# Designing a minibinder for a bacterial Pleckstrin homology domain-containing protein

The target is a bacterial Pleckstrin homology domain-containing protein: MTNNRVTVTDRHLVIEPVGLDKFWSLTRRLRFPLESVRGATHDPGMRDEPKGWRGPGLGLPGKLSGTFHSGGTKQFWNISGYERAVVITLSPDERFDRVVITVDDPHETVRTINGSAGGQ

The starting minibinder: QNFNEEMGFSYDEMVLTLKLAIKYYRENGYTSDEEIEKQAIRFFGKDMYLVLKKELEKRLAAQ

Structure prediction before any mutation:
């Protein structure tokens, strides 16, 4: 039921699109140093977020996979619907400014990311 | 091209992705070849799509 597996190691946040979503997003996995992670939120309101223009990847109603450019930011999206969407904000030095992904348990994922990103 | 180096997909994987994307579009409401082609161009960009399409057609014909 999830589009992404999220793993937090002692030094990295790892996001892996599951199954065919690797193809739809053209991404096997993303790795970010934990010191680059600003925070995470469960945000179904992303349905109303302007997506900007889509780079390579898949786009259908309620199914967005790939790289998106909006407001001068570069964002990775891999979602199926918005109910379980988690938004992860990253430092400006990273490949993406923001990551928007469907996960199995948004509340636990957010707790894990925010607890590991240095407790701020 | 530079897009695909950033994402780490090989040429063979990109050709497979085109094949799978065409199938996916047909299964998700795109019934005409013209509309499927529009979606594939949006997926890959026009230049990359044309390269991949030619290679996919070649592979499907070869045996």
């Amino acid at each position: 039921m999830t589009n992404n597996r999220v793993t937090v190691t002692d030094r990295h946040l790892v996001i892996e699109p599951v199954g065919l979503d690797k193809f739809w997003s053209l991404t096997r996995r993303l790795r970010f140093p934990l010191e680059s992670v600003r925070g995470a939120t469960h945000d179904p309101g992303m349905r109303d977020e302007p997506k900007g223009w889509r780079g390579p990847g898949l786009g259908l109603p309620g199914k967005l996979s790939g790289t998106f450019h909006s407001g001068g930011t570069k964002q990775f999206w891999n979602i199926s619907g918005y109910e379980r969407a988690v938004v992860i904000t990253l430092s400006p030095d990273e490949r993406f400014d923001r990551v928007v992904i469907t996960v199995d348990d948004p509340h636990e994922t957010v707790r894990t990311i925010n607890g590991s990103a240095g407790g701020q | 091209q530079n897009f695909n180096e950033e994402m780490g997909f090989s040429y063979d994987e990109m050709v497979l992705t085109l094949k799978l994307a065409i199938k996916y579009y047909r299964e998700n409401g795109y019934t005409s070849d013209e509309e499927i082609e529009k979606q594939a161009i949006r997926f890959f960009g026009k230049d990359m799509y044309l390269v991949l399409k030619k290679e996919l057609e070649k592979r499907l014909a070869a045996q």

Every structure here is a prediction, and computation, not experiment, decides whether a substitution strengthens binding, weakens it or leaves it alone.

## Helix 2 and its neighbours

What happens if the binder takes F9->I in the loop before helix 2, with E13->R and L16->E in the helix itself? Computed binding goes down. The candidate removes a ring, reverses one charge and adds another, but neither it nor the starting design docks reliably, so no contact explains the drop.

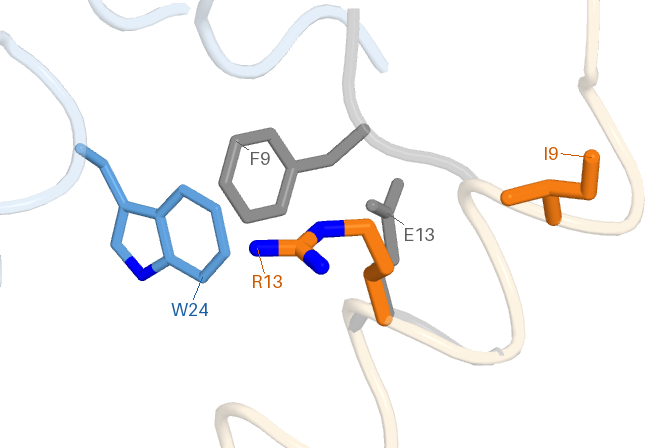
F9->I and E13->R near target W24, with the old binder laid onto the new pose; in the close-ups, old side chains are gray, new ones orange and target residues blue. Throughout, dashed lines are the polar contacts of just the one model drawn; the description keeps to bonds found in a majority of the models.

How about Y24->Q alone, further along binder helix 2? This lowers computed binding. Glutamine can still form hydrogen bonds but lacks tyrosine's broad ring, a loss that may matter, though the binder's placement is too uncertain to tell.

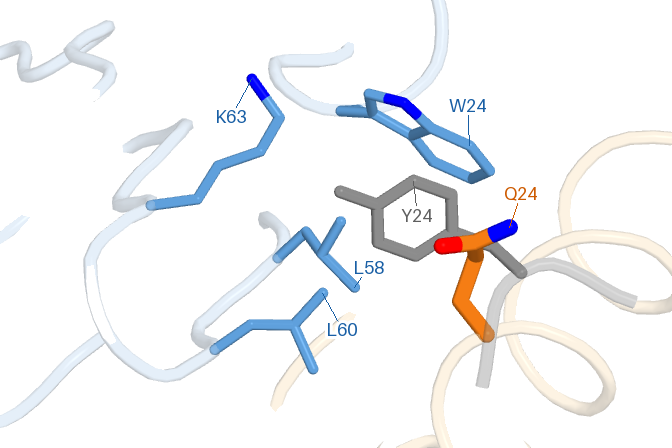
Y24->Q with target W24, L58, L60 and K63.

What if helix 2 exchanges polar and nonpolar positions through L20->E and N28->L? Down goes computed binding. With no trustworthy complex, we cannot separate the effect of the new charge from that of the new leucine.

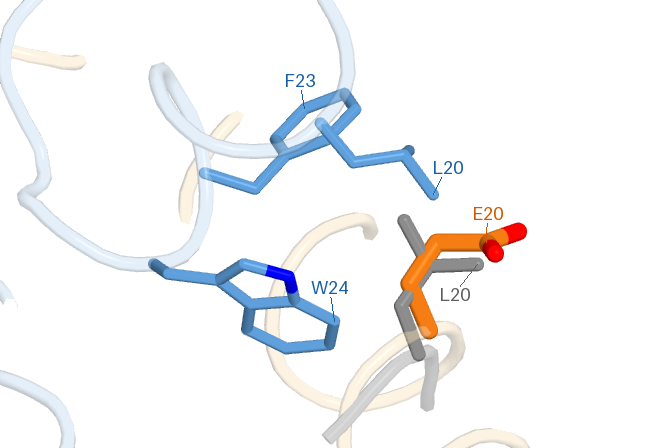
The binder's L20->E with the target's own L20, F23 and W24.

How do the conservative substitutions L20->I in helix 2 and F43->Y in helix 3 fare? Computed binding falls. One moves a branch closer to the backbone and the other adds a hydroxyl to a ring, but the docking remains unresolved and offers no reason.

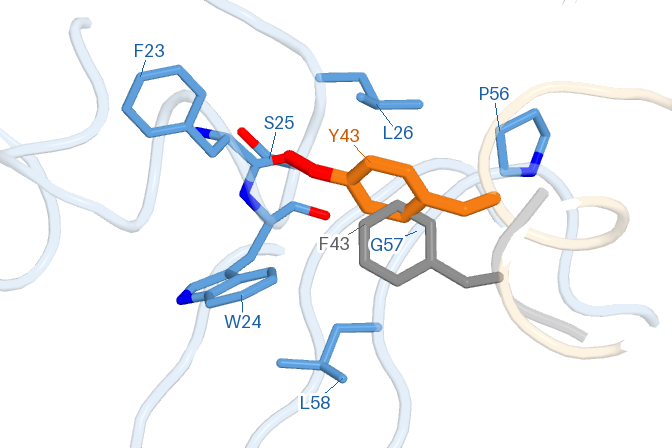
F43->Y among target residues including F23, W24, L26, G57 and L58.

Where does E6->D in helix 1 take us, together with T17->W and L20->E in helix 2? To lower computed binding. A shorter acid, a bulky ring and an extra negative charge arrive together, and the binder still finds no definite seat.

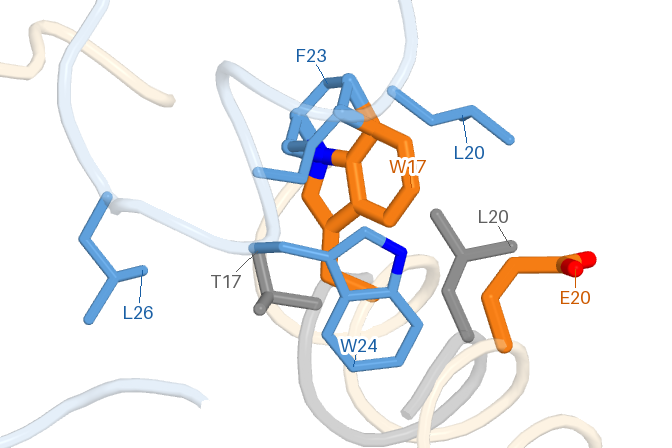
The binder's T17->W and L20->E with target L20, F23, W24 and L26.

What does Y25->I, late in helix 2, do by itself? It reduces computed binding. A compact, branched side chain may be a poor stand-in for a flat ring here, although there are no dependable contacts to check that against.

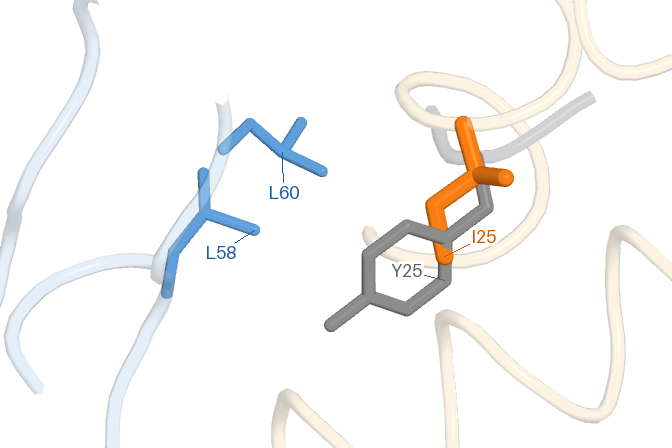
Y25->I beside target L58 and L60.

And F3->R in helix 1, with M14->A and L20->I in helix 2? Computed binding declines. The first two substitutions remove nonpolar surface, but with the complex still uncertain, the cause stays open.

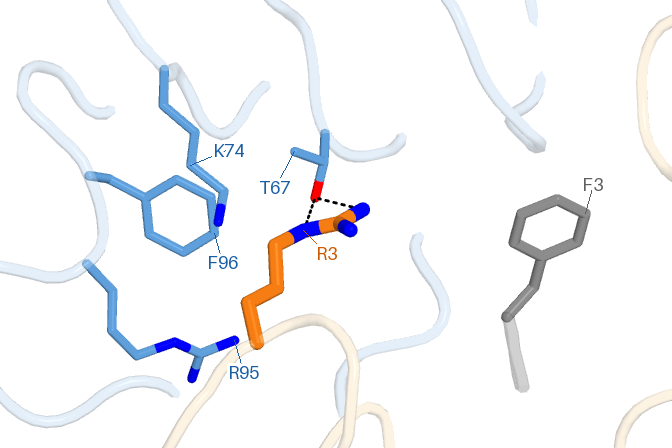
F3->R with target T67, K74, R95 and F96, the old binder laid onto the new pose.

What does F43->Y in helix 3 do when it comes alone? Computed binding drops, and the starting design remains the incumbent. Only a hydroxyl has been added, which suggests that this position prefers a wholly nonpolar ring, though no reliable pose shows why.

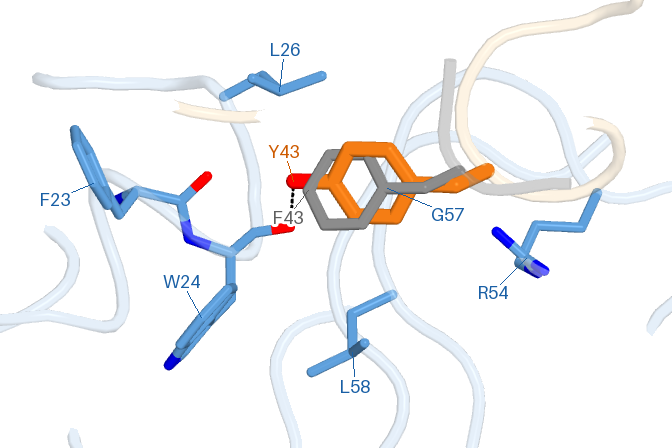
F43->Y with target F23, W24, L26, R54, G57 and L58.

What about T17->I, in the middle of helix 2? Computed binding goes up, and this candidate becomes the incumbent. The previously unplaced binder now docks convincingly, with I17 resting against target F23 and L26. Threonine and isoleucine both branch next to the backbone, but isoleucine has an ethyl group in place of the hydroxyl. That probably suits these greasy target side chains, which offer a hydroxyl no good hydrogen-bond partner.

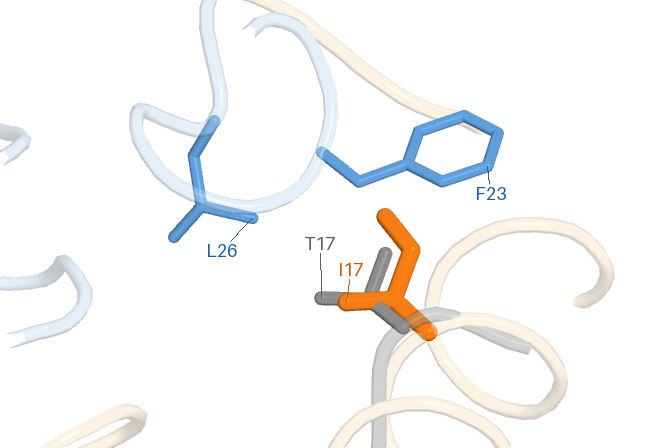
T17->I with target F23 and L26.

## Helix 1 and the wider binding face

What follows from F3->K and M7->N, both in binder helix 1? Computed binding rises sharply, and both join I17 in the incumbent. Position 3 has no lasting contact before or after. M7 only grazes target L26 and T27, whereas N7 sits against T27 and hydrogen-bonds to the backbone of target R28 and R29. An amide can both donate and accept hydrogen bonds, a good match for the exposed backbone of a loop. N7 is thus the likelier cause, though this candidate does not isolate it.

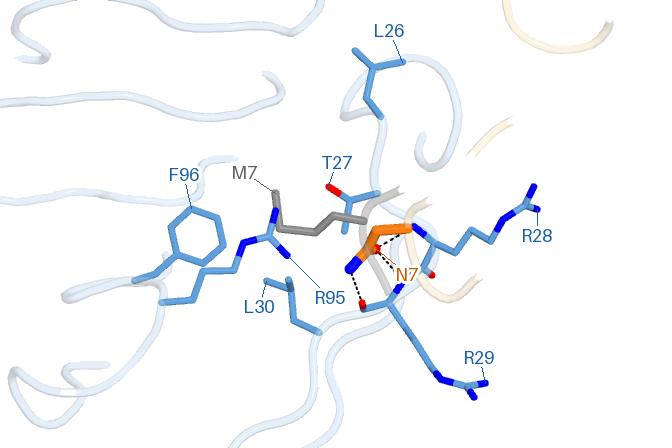
M7->N with target residues including L26, T27, R28 and R29.

How does the new incumbent respond to L16->E in helix 2? Its computed binding goes down. Neither residue holds a contact with the target, so the interface does not explain this. Perhaps leucine helps support the binder's own fold.

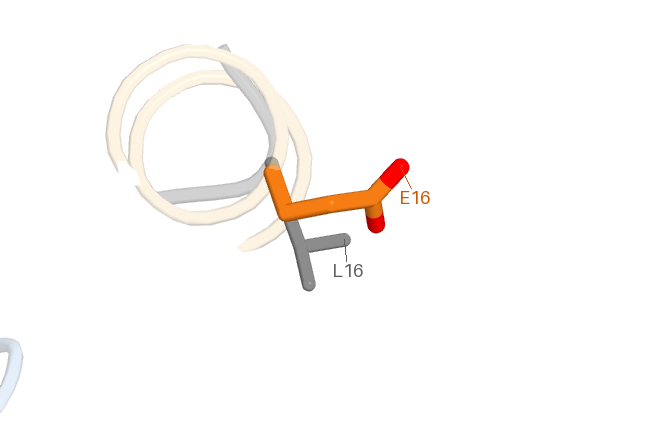
L16->E, with no target residue near enough to draw.

What if E5->D and N7->D in helix 1 accompany F43->Y in helix 3? Computed binding plunges, and the docking becomes unreliable. In the incumbent, E5 just brushes target R28 and N7 bonds to the target's loop backbone. Binder F43 nestles among target W24, L26, G57 and L58, with a backbone-to-backbone hydrogen bond to G57. Aspartate at 7 lacks the amide's hydrogen-bond donor, and tyrosine at 43 has already done harm alone, so either or both could be responsible.

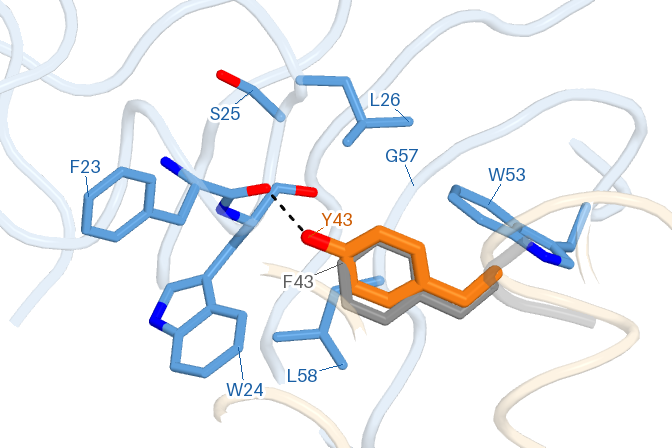
F43->Y with target residues including W24, L26, W53, G57 and L58.

What comes of replacing two binder phenylalanines, with F9->D in the loop and F43->I in helix 3? A steep fall in computed binding, with no dependable pose left. The incumbent's F9 lies against target F23, L26 and R28, while its F43 covers the neighbouring surface around target W24 and L58. A charge at one site and a smaller side chain at the other plausibly spoil this packing, in shares we cannot assign.

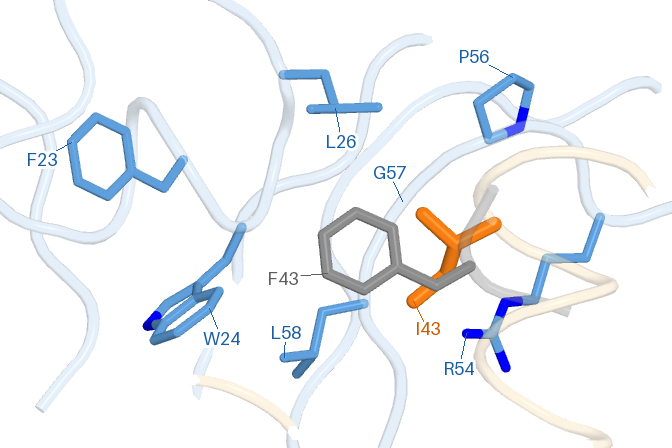
F43->I with target residues including F23, W24, L26 and L58, the candidate laid onto the earlier design's pose.

What is the effect of E34->S, near the start of helix 3? Computed binding holds about level, and the incumbent keeps E34. Neither side chain engages the target consistently, which fits a position with little say in the interface.

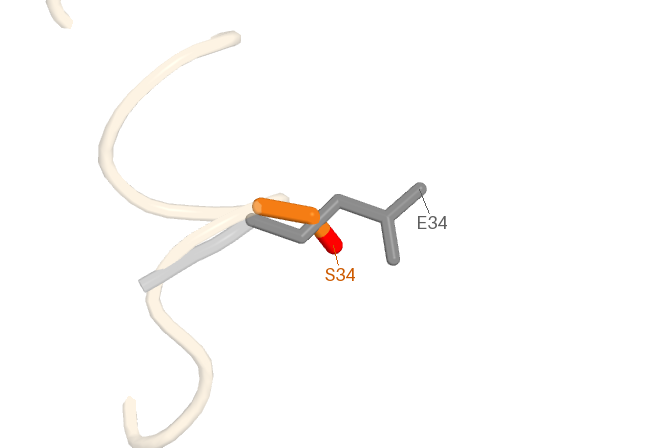
E34->S, with no target residue within drawing range.

What happens with N7->M in helix 1 and I17->T in helix 2, which restore two starting residues? Computed binding goes far down. The binder gives up both the N7 hydrogen bonds and the I17 packing against target F23 and L26, and its placement is uncertain again. K3 is still present, so it evidently cannot secure the complex by itself.

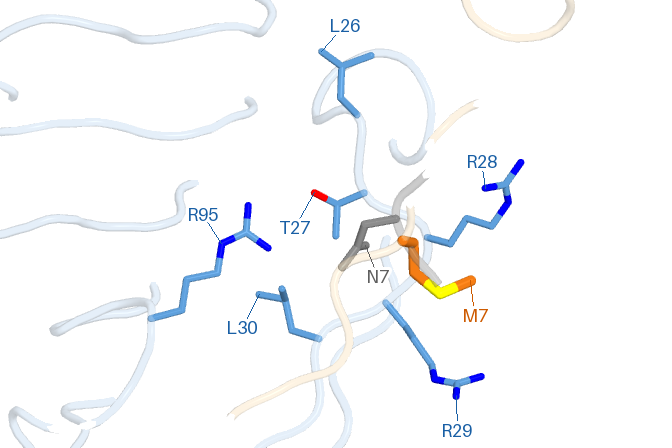
N7->M with target L26, T27, R28, R29, L30 and R95.

And if sizes change while the chemistry stays similar, through E6->D and N7->Q in helix 1 and L20->F in helix 2? Computed binding drops heavily. Binder E6 leans on target R29 and forms a salt bridge with it, whereas D6 makes only a backbone-to-backbone hydrogen bond there. Q7 loses the asparagine's hydrogen bonds and merely skims target R28. Binder F20 meets target F23 and W24 just as the leucine does, and binder F9 gains a contact with target K22.

The visible losses lie in helix 1, which suggests that reach matters there: aspartate may be too short and glutamine too long. Still, none of the three substitutions is tested alone.

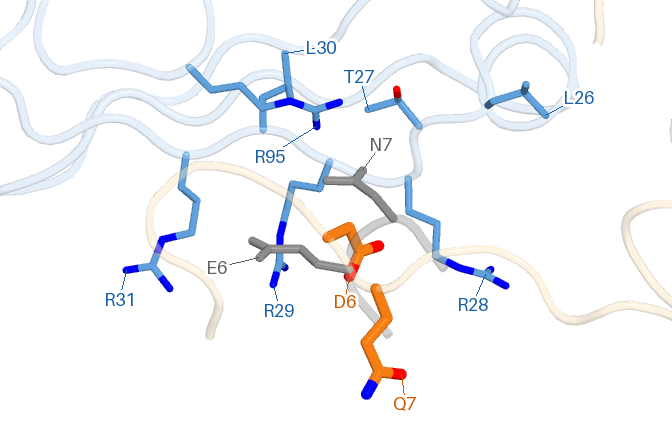
N7->Q and E6->D with target residues including T27, R28, R29 and R31.

## The N-terminus and the charged rim

What do K3->Y and N4->D in helix 1 bring, along with K23->E in helix 2? Higher computed binding, and all three pass into the incumbent. Where K3 has no settled partner, Y3 lies against target L30 and R95. Binder N4 scarcely reaches target R29, while D4 forms a salt bridge with target R95. A ring can cover leucine and the flank of an arginine while an acid meets the arginine's charge, so this pair probably accounts for the gain. Binder position 23 makes no persistent contact either way, though an indirect effect of its reversed charge cannot be excluded.

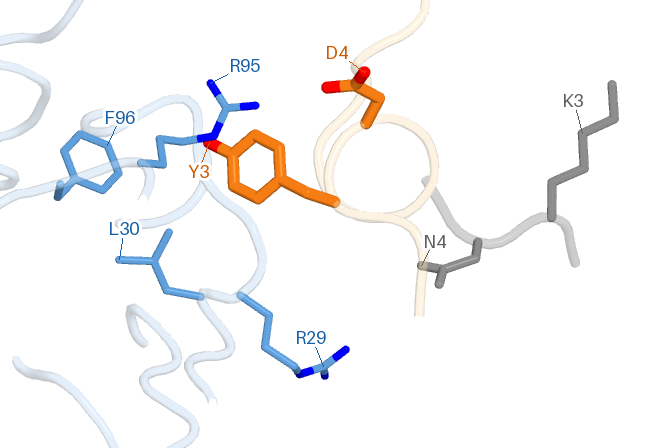
K3->Y and N4->D with target R29, L30, R95 and F96, the old binder laid onto the new pose.

How does F9->S in the loop fare with Q39->D and R42->D in helix 3? Computed binding tumbles, and the binder no longer docks with any certainty. In the incumbent, Q39 only just meets target G59, and R42 sits near the like charge of target R54, so an acid at 42 looks reasonable. But serine cannot replace the F9 ring, which spans target F23, L26, T27 and R28. Losing that ring is a likely cause, although the two aspartates could also unsettle their helix.

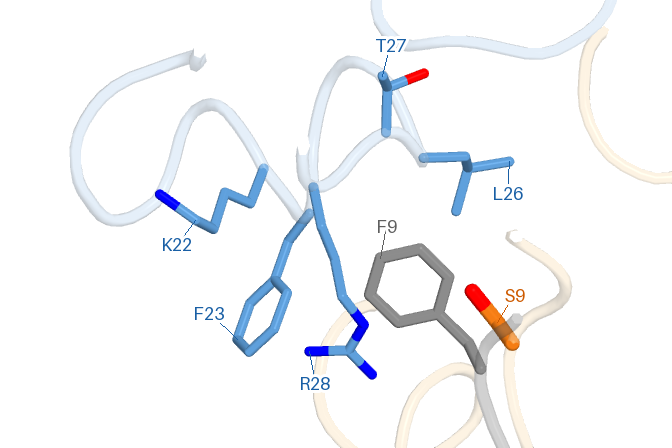
F9->S with target K22, F23, L26, T27 and R28, the candidate laid onto the earlier design's pose.

What does E13->S, early in helix 2, do alone? It sends computed binding far down, so E13 stays. The glutamate forms a salt bridge with target R28, while the short, neutral serine keeps no contact. Elsewhere, binder Y3 leaves target L30, binder D4 loses its bridge to target R95, and binder F9 parts from target T27. A new hydrogen bond from binder Q39 to target R54 does not compensate. We can infer that the E13 salt bridge helps hold this whole end of the binder in position.

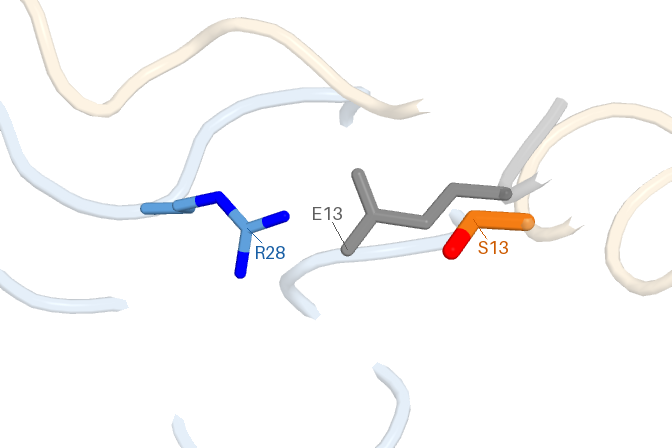
E13->S with target R28.

## The whole interface

The best design overall carries F3->Y, N4->D, M7->N, T17->I and K23->E relative to the start. Its computed binding is far higher, and its interface is predicted with confidence.

Its sequence: QNYDEENGFSYDEMVLILKLAIEYYRENGYTSDEEIEKQAIRFFGKDMYLVLKKELEKRLAAQ

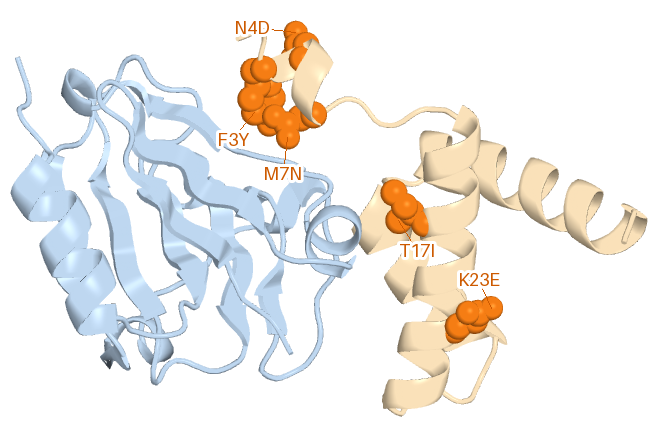
The final complex, with the target pale blue, the binder pale orange and the side chains that differ from the start as orange spheres.

So what does this target want? The predictions favor nonpolar cover for target F23, W24 and L26, supplied by binder F9, M14, I17, L20 and F43. The clearest evidence is for isoleucine over threonine at 17 and phenylalanine over tyrosine at 43. The binder's Y24 and Y25 rings extend that cover to target L58 and L60, and replacing either lowers the starting design's computed binding.

Along the target's arginine-rich edge, the predictions favor well-placed acids: binder E13 for target R28, E6 for target R29 and R31, and D4 for target R95. They also favor a short amide at binder 7 to meet the loop backbone, and tyrosine at binder 3 against target L30 and R95. Of these, only E13 is tested alone.

The predictions argue against removing that acid, giving up the rings at binder 9 and 43, or changing side-chain length at 6 and 7, although some of those warnings rest on combined substitutions. Nor do they reward negative charge everywhere: glutamate at binder 16, with no target partner, lowers computed binding.